A phenylalanine sits on an exposed strand of our target, a bacterial glycosyl transferase family 1 domain-containing protein. It lies where a 72-residue minibinder pairs a strand with the target and lays a helix alongside.

Target sequence: MAHVIRKLITCRFSDYDEIFVGFAPQLIIPFFEGKFRRYRNDGGKVTIDFFISVYDTLVNDRKKIKKGSVPASVAAWLDKRTISLADNVVVDTKAHGEYFTENFGLSRDKMQVLYLEADKSVYYPHTVKRAEEDADKRIILYFASMLPLQGVETVLEAAKLMKDDKNIIFKIIGPVKNKVIQDNIRYIDWLPQDRLSDAIADANLCLAGHFNGEIGKACRTIPGKAYIYRAMHKPVILGDNPANRELFDESMDGIGFCRMSDAKSLKAAIEDMLAKQAV

Starting binder: MVEIDPEEFDAILARRAEASGSDEELQERVERAQRLWRWVRERADEVTVLPGESDDPFDPRLLYIVFTRRKS

Predicted starting complex, target first:
């Protein structure tokens, strides 16, 4: 952080035609407002990647700051101010951009949608030698960091509804706190990137979600794992929401949807998609 | 202060992706950075990168700034 601040204080912005700020531009841009305004007035271009709202992350998603509090107002101000100081605002979906238009003053003429893409040098279609004990099984894979919007509870409840299916294995990768213990669920805490790629390649069906319909952000973004599964040509189940519908629909091969926060809908989608593979 | 060339930033992002593994939150942020970085490179003739210093997904040191110029 110190080297970033030192560079921004000492450099002449006029030496550059464009300045891009990625990750959390809210931590920099509003604190150098005068310099960024002068730069733009002189014909310089400021572009930000507005992938993460500070307000939504702290107040709505992580719930670290109480709605209506002074810190919540500061978080909202950071989001609004940062957007106001940019010429171009890159967002991850149309749905997310519309939310920023409605809540943080993003004008549509500044908005640019740039969907994520998986690293195809790591995540590519390939075959792995499956373990002998799993040769006859259908492997359903879910990986997550277990944030609330991801809705691992919906996945676990669907797996509970399927406890008697001897031909299915749920592989759940991530730091699950409240594990369901049953014969057809396997847990892995963490995998390195290349082993994650192999685990996805070995799966018959992949779960993307996001599954938690009570968190608005879950309906405004397409999960990063969905792009990975698509790059690897894996069958995938998505949460049925506006963001996912921007790139996916049921007419596409290997695409299924379930209702958000609905384990029975997820179970039904799993059964339908696995039955299609048997044909 | 460390300004780096494009190949060094590619290597930093690849290393962060490897370190993230199946940690989807960190992985998604690296994929986002790689996507934005590719898009920036396609639009610019000269690029200078000022990378952050942290692998923590909520650490402000994940921030990166790219300065671009067009050739004359």
């Amino acid at each position: 952080m110190a080297h970033v601040i030192r560079k921004l204080i000492t450099c002449r912005f006029s030496d550059y035609d464009e300045i891009f700020v990625g990750f959390a531009p809210q931590l920099i841009i509003p604190f150098f407002e005068g310099k960024f305004r002068r730069y733009r007035n002189d014909g310089g271009k400021v572009t930000i990647d507005f992938f993460i709202s500070v307000y939504d992350t702290l107040v709505n998603d992580r719930k670290k700051i109480k709605k209506g509090s002074v810190p919540a107002s500061v978080a909202a101000w950071l989001d609004k101010r940062t957007i106001s100081l940019a010429d171009n605002v890159v967002v991850d979906t149309k749905a997310h951009g519309e939310y920023f238009t409605e809540n943080f003053g993003l004008s549509r003429d500044k908005m640019q949608v740039l969907y994520l893409e998986a690293d195809k040098s790591v995540y590519y279609p390939h075959t792995v030698k499956r373990a002998e004990e799993d040769a006859d099984k259908r492997i359903i894979l879910y990986f997550a960091s277990m944030l609330p919007l991801q809705g691992v509870e919906t996945v676990l409840e669907a797996a509970k509804l399927m406890k008697d299916d001897k031909n299915i294995i749920f592989k759940i990768i991530g730091p699950v706190k409240n594990k369901v213990i049953q014969d057809n669920i396997r847990y892995i805490d963490w995998l390195p990137q290349d082993r994650l790629s192999d685990a996805i390649a070995d799966a018959n069906l992949c779960l993307a979600g996001h599954f938690n319909g009570e968190i608005g952000k879950a309906c405004r973004t397409i999960p990063g794992k969905a792009y990975i599964y698509r790059a690897m040509h894996k069958p995938v189940i998505l949460g049925d929401n506006p963001a996912n519908r921007e790139l996916f629909d049921e007419s596409m091969d290997g695409i299924g949807f379930c209702r958000m926060s609905d384990a029975k809908s997820l179970k039904a989608a799993i059964e339908d998609m696995l039955a299609k593979q048997a044909v | 202060m460390v300004e780096i060339d494009p190949e060094e930033f590619d290597a930093i992002l690849a290393r962060r992706a490897e370190a993230s593994g199946s940690d989807e939150e960190l992985q998604e942020r690296v994929e986002r950075a790689q996507r934005l970085w590719r898009w920036v490179r396609e639009r610019a003739d000269e690029v200078t990168v000022l990378p952050g210093e942290s692998d923590d997904p909520f650490d402000p040191r994940l921030l990166y700034i790219v300065f671009t110029r067009r050739k004359s």

That phenylalanine is the target's F20. Every structure and outcome here is computed, and none has been tested in the lab. Mutations are always in the binder, and each design is made from, and compared with, the best design so far.

Is predicted binding worse or better with G21F/V66K?

Result: Far worse. F21, in the loop between the helices, leans on the target's W190, while neighboring binder residues lose hydrogen bonds to the target's W190 and L191. On the second strand, K66 keeps the backbone pairing with target F20 but loses valine's packing against it. Either change could be responsible, and both are dropped.

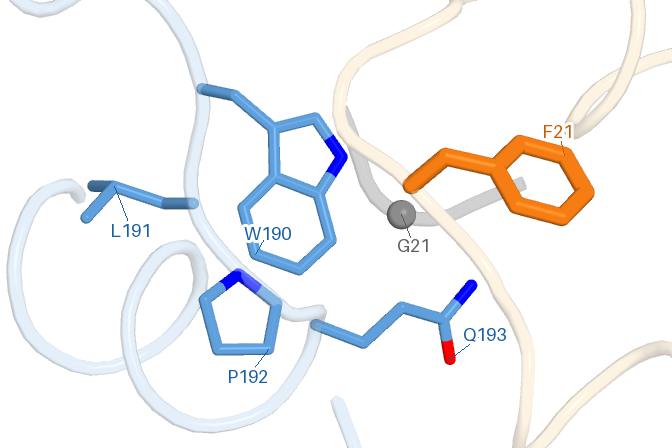
G21F near target W190, L191, P192 and Q193, with the old side chain gray, the new one orange and target residues blue. Throughout, dashed lines are the polar contacts of just the one model drawn; only those that persist from model to model count as bonds in the text.

Q34R: good idea or bad idea for binding?

Result: Neither, really; predicted binding holds steady. Q34, on the second helix, only grazes the target's D119, whereas arginine forms a salt bridge with it. Exposed charge pairs often gain little over contact with water, which may apply here. Q34 stays.

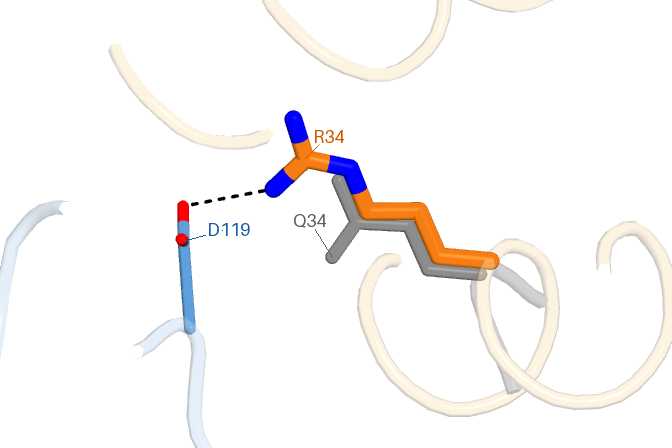
Q34R beside target D119.

Does V2T/F58R/Y64F strengthen binding to the target?

Result: Yes, it is predicted to. T2, near the binder's N-terminus, settles against target H3, and the loop residue R58 brushes target W190. F64 preserves the strand pairing with target G22 and adds packing on target F20, a greasy surface that suits a ring without a hydroxyl. No mutation can be credited alone, and all three carry forward.

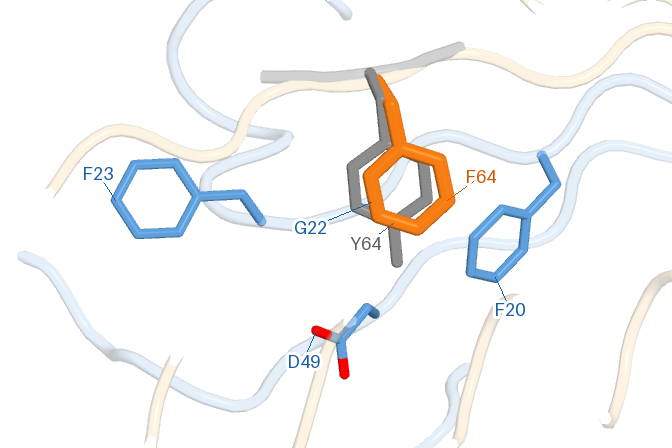
Y64F with target F20, G22, F23 and D49.

Is predicted binding worse or better with E31R/R35Y?

Result: Neither; about the same. On the second helix, R31 hydrogen-bonds to the backbone of target E117 and A118. Y35 still rests on target E117, but gives up arginine's salt bridge to it and a hydrogen bond to target Y115. The gains and losses may cancel, and neither mutation is kept.

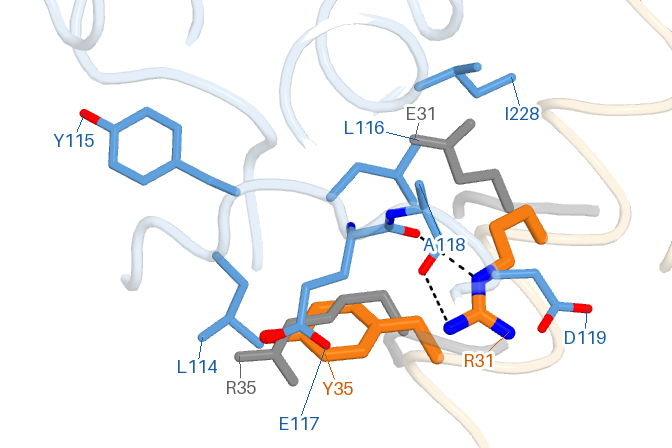
E31R/R35Y with target L114 through D119 and I228.

Is I65V a good idea or a bad one?

Result: Neither; modelled binding barely moves. I65, on the pairing strand, packs against target L8 and V21, and the shorter valine makes only light contact. The binder's F67 picks up target L8 and C11, perhaps compensating. I65 remains.

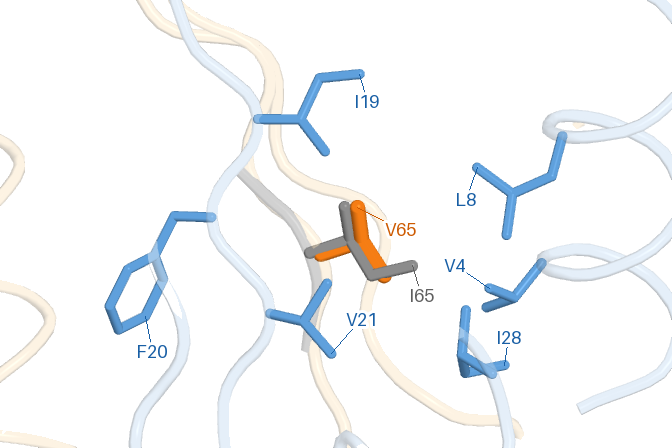
I65V among target V4, L8, I19, F20, V21 and I28.

Does E31A/T68K strengthen binding?

Result: Yes, predicted binding improves. A31 largely withdraws from target L116 and E117, removing a negative charge beside that glutamate. K68 keeps the strand's backbone hydrogen bonds and lays its side chain along target D17 and E18. The binder's R70 also gains hydrogen bonds to target S14 and D15. Both mutations plausibly suit an acidic surface, though their effects cannot be separated. They join the best design so far.

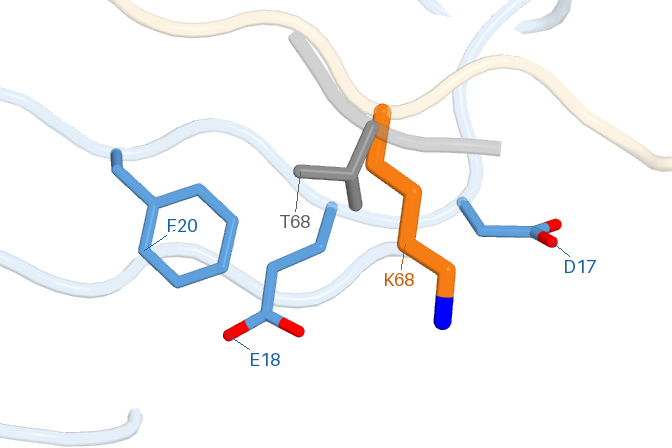
T68K with target D17, E18 and F20.

Is predicted binding worse or better with R32I/W39F/L62I?

Result: Worse. On the second helix, I32 keeps packing on target F51 and L116 but loses arginine's salt bridge to target D49 and hydrogen bonds to target V91 and L114. The smaller F39 no longer reaches target F20 or T47. Loop position 62 hardly engages the target either way. The helix changes seem the likelier cause, and all three are discarded.

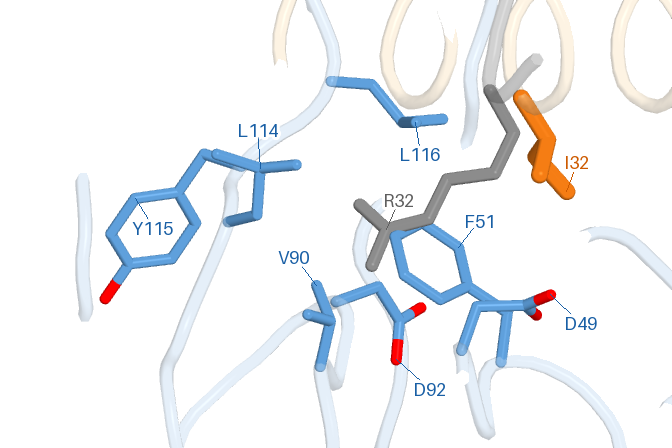
R32I with target D49, F51, V90, D92 and L114 through L116.

S20Y/R29Y/V66L: good idea or bad idea?

Result: Bad idea; predicted binding drops. Y20, on the first helix, retains its backbone hydrogen bond to target W190. Y29, on the second, moves from target F23 to F51 and I52. L66 loses the backbone pairing with target F20 and packs on target F13, Y16 and I19 instead. Disturbed strand pairing is a plausible cause, though it is not isolated. None is kept.

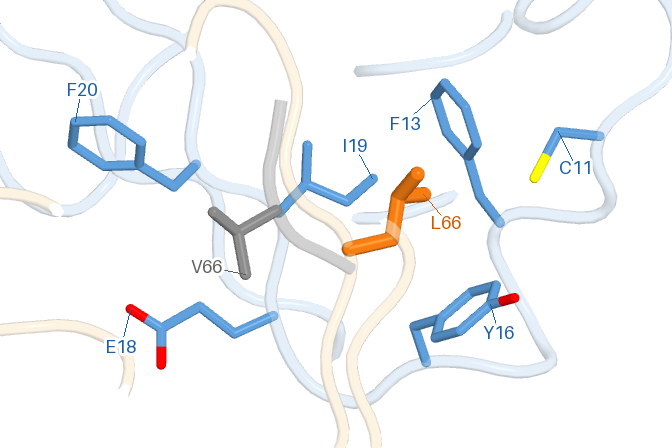
V66L with target C11, F13, Y16, E18, I19 and F20.

Does E18T/R32K/P51I strengthen binding?

Result: No, predicted binding stays about the same. T18 on the first helix and I51 on the first strand remain at the fringe, near target Q193 and V4 respectively. K32 packs on target F51 and L116 but, like isoleucine, loses arginine's polar contacts. That network therefore looks dispensable here, although a new salt bridge from binder E24 to target K225 may compensate. The best design so far stands.

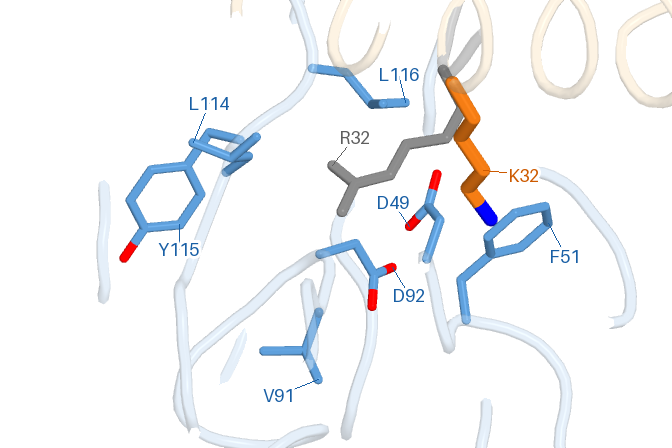
R32K with target D49, F51, V91, D92 and L114 through L116.

Is predicted binding worse or better with R29N?

Result: Neither; essentially unchanged. Asparagine keeps this helix position's contact with target F23 and removes a positive charge near target R62. That repulsion seems to cost little, so R29 stays.

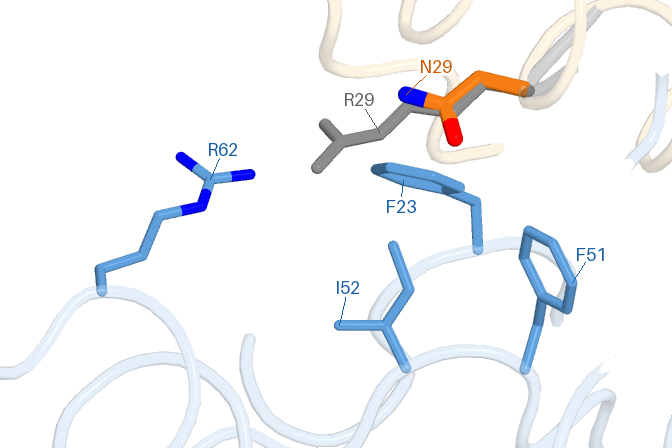
R29N with target F23, F51, I52 and R62.

L36F: good idea or bad idea?

Result: Good idea; predicted affinity rises. In the best design so far, L36 on the second helix packs only against target D49. Phenylalanine keeps that contact and extends across target F20, V21, G22, T47, I48 and V90. The broad ring probably fills space on the target's sheet that leucine leaves open. As the only mutation, it earns the credit and carries forward.

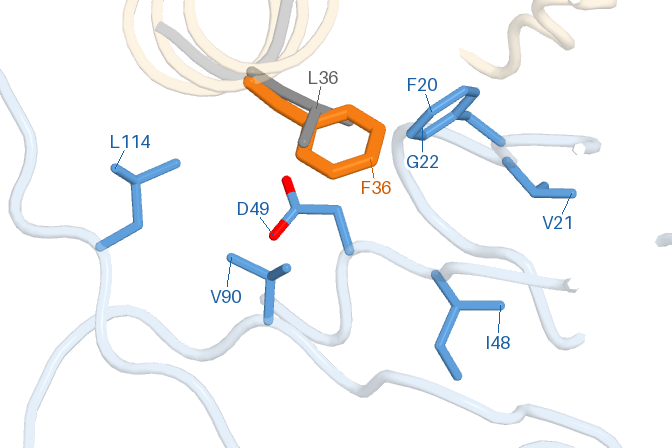
L36F with target F20, V21, G22, I48, D49, V90 and L114.

Does R58F/F67G/R70L strengthen binding?

Result: No, predicted binding gets far weaker. F58 gives up a glancing contact with target W190. G67 removes the ring that packs on target K7, Y16 and I19, and glycine tends to destabilize strands. Just beyond the strand, L70 loses arginine's salt bridge to target D17 and hydrogen bonds to target S14 and D15. The last two changes probably loosen this end of the interface. All three are dropped.

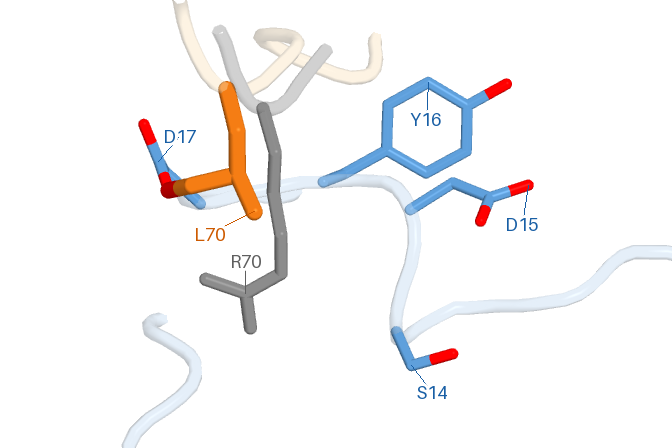
R70L beside target S14, D15, Y16 and D17.

Is predicted binding worse or better with R35K/L63F?

Result: Neither; about the same. K35 preserves the helix's salt bridge to target E117 but loses the hydrogen bond to target Y115. F63, just before the pairing strand, keeps leucine's contacts with target M1 and I28 and adds target V4, V21 and F23. The extra packing brings no clear net gain, and neither mutation is kept.

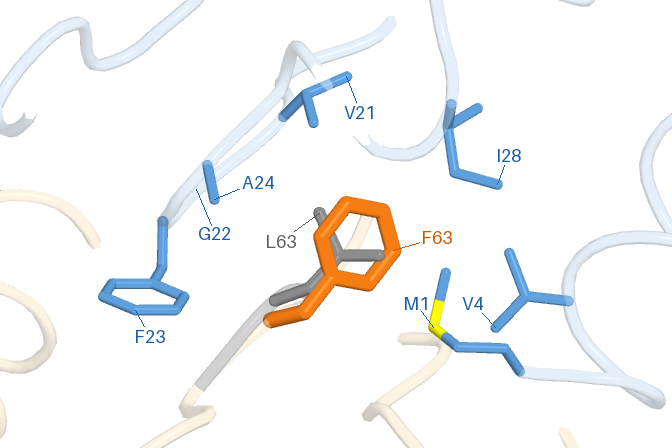
L63F with target M1, V4, V21 through A24 and I28.

And E18K: good idea or bad idea?

Result: Neither, really; modelled binding holds steady. K18, on the first helix, gains a hydrogen bond to target Q193, but through its backbone, which any residue here could offer. The side chain's charge seems to matter little, and E18 stays.

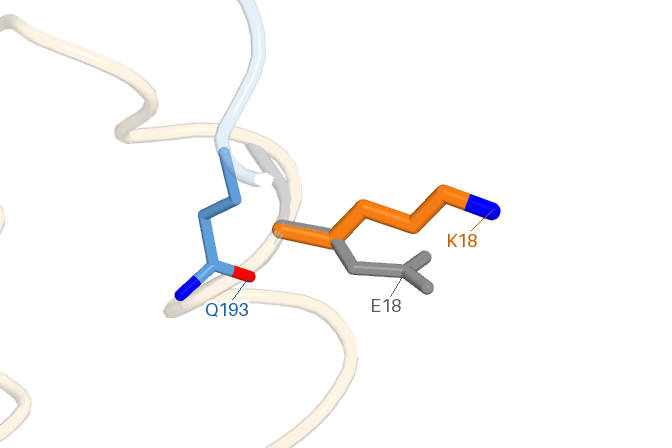
E18K beside target Q193.

The best design overall is V2T/E31A/L36F/F58R/Y64F/T68K, predicted to bind far better than the starting binder, with a confidently modelled interface.

Final binder: MTEIDPEEFDAILARRAEASGSDEELQERVARAQRFWRWVRERADEVTVLPGESDDPRDPRLLFIVFKRRKS

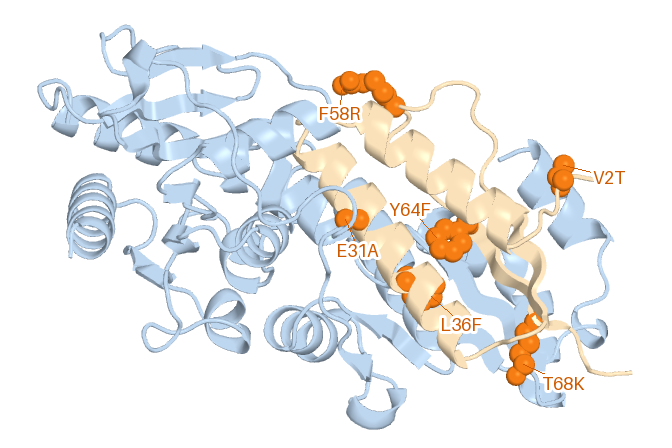
The final complex, with the target pale blue, the binder pale orange and side chains that differ from the start as orange spheres.

So what does this target want? The predictions favor hydrophobic cover around its F20 and V90. Phenylalanine at binder position 36 has the clearest support, with W39, V40 and V66 packing nearby. They also favor an intact binder strand from 64 to 68, paired with target D17 through G22, with aromatic rings at 64 and 67. Near target D15, D17 and E18, the best design presents positive side chains, K68 and R70, and beside target E117 it has a small, uncharged A31.

Binder positions 18, 34 and 35 look tolerant, as do asparagine at 29 and lysine at 32, and extra contacts at the rim do not reliably help. The predictions argue against replacing V66, shrinking W39, stripping away F67 and R70, or putting a bulky ring at 21, although each of those warnings comes from mutations tested in combination.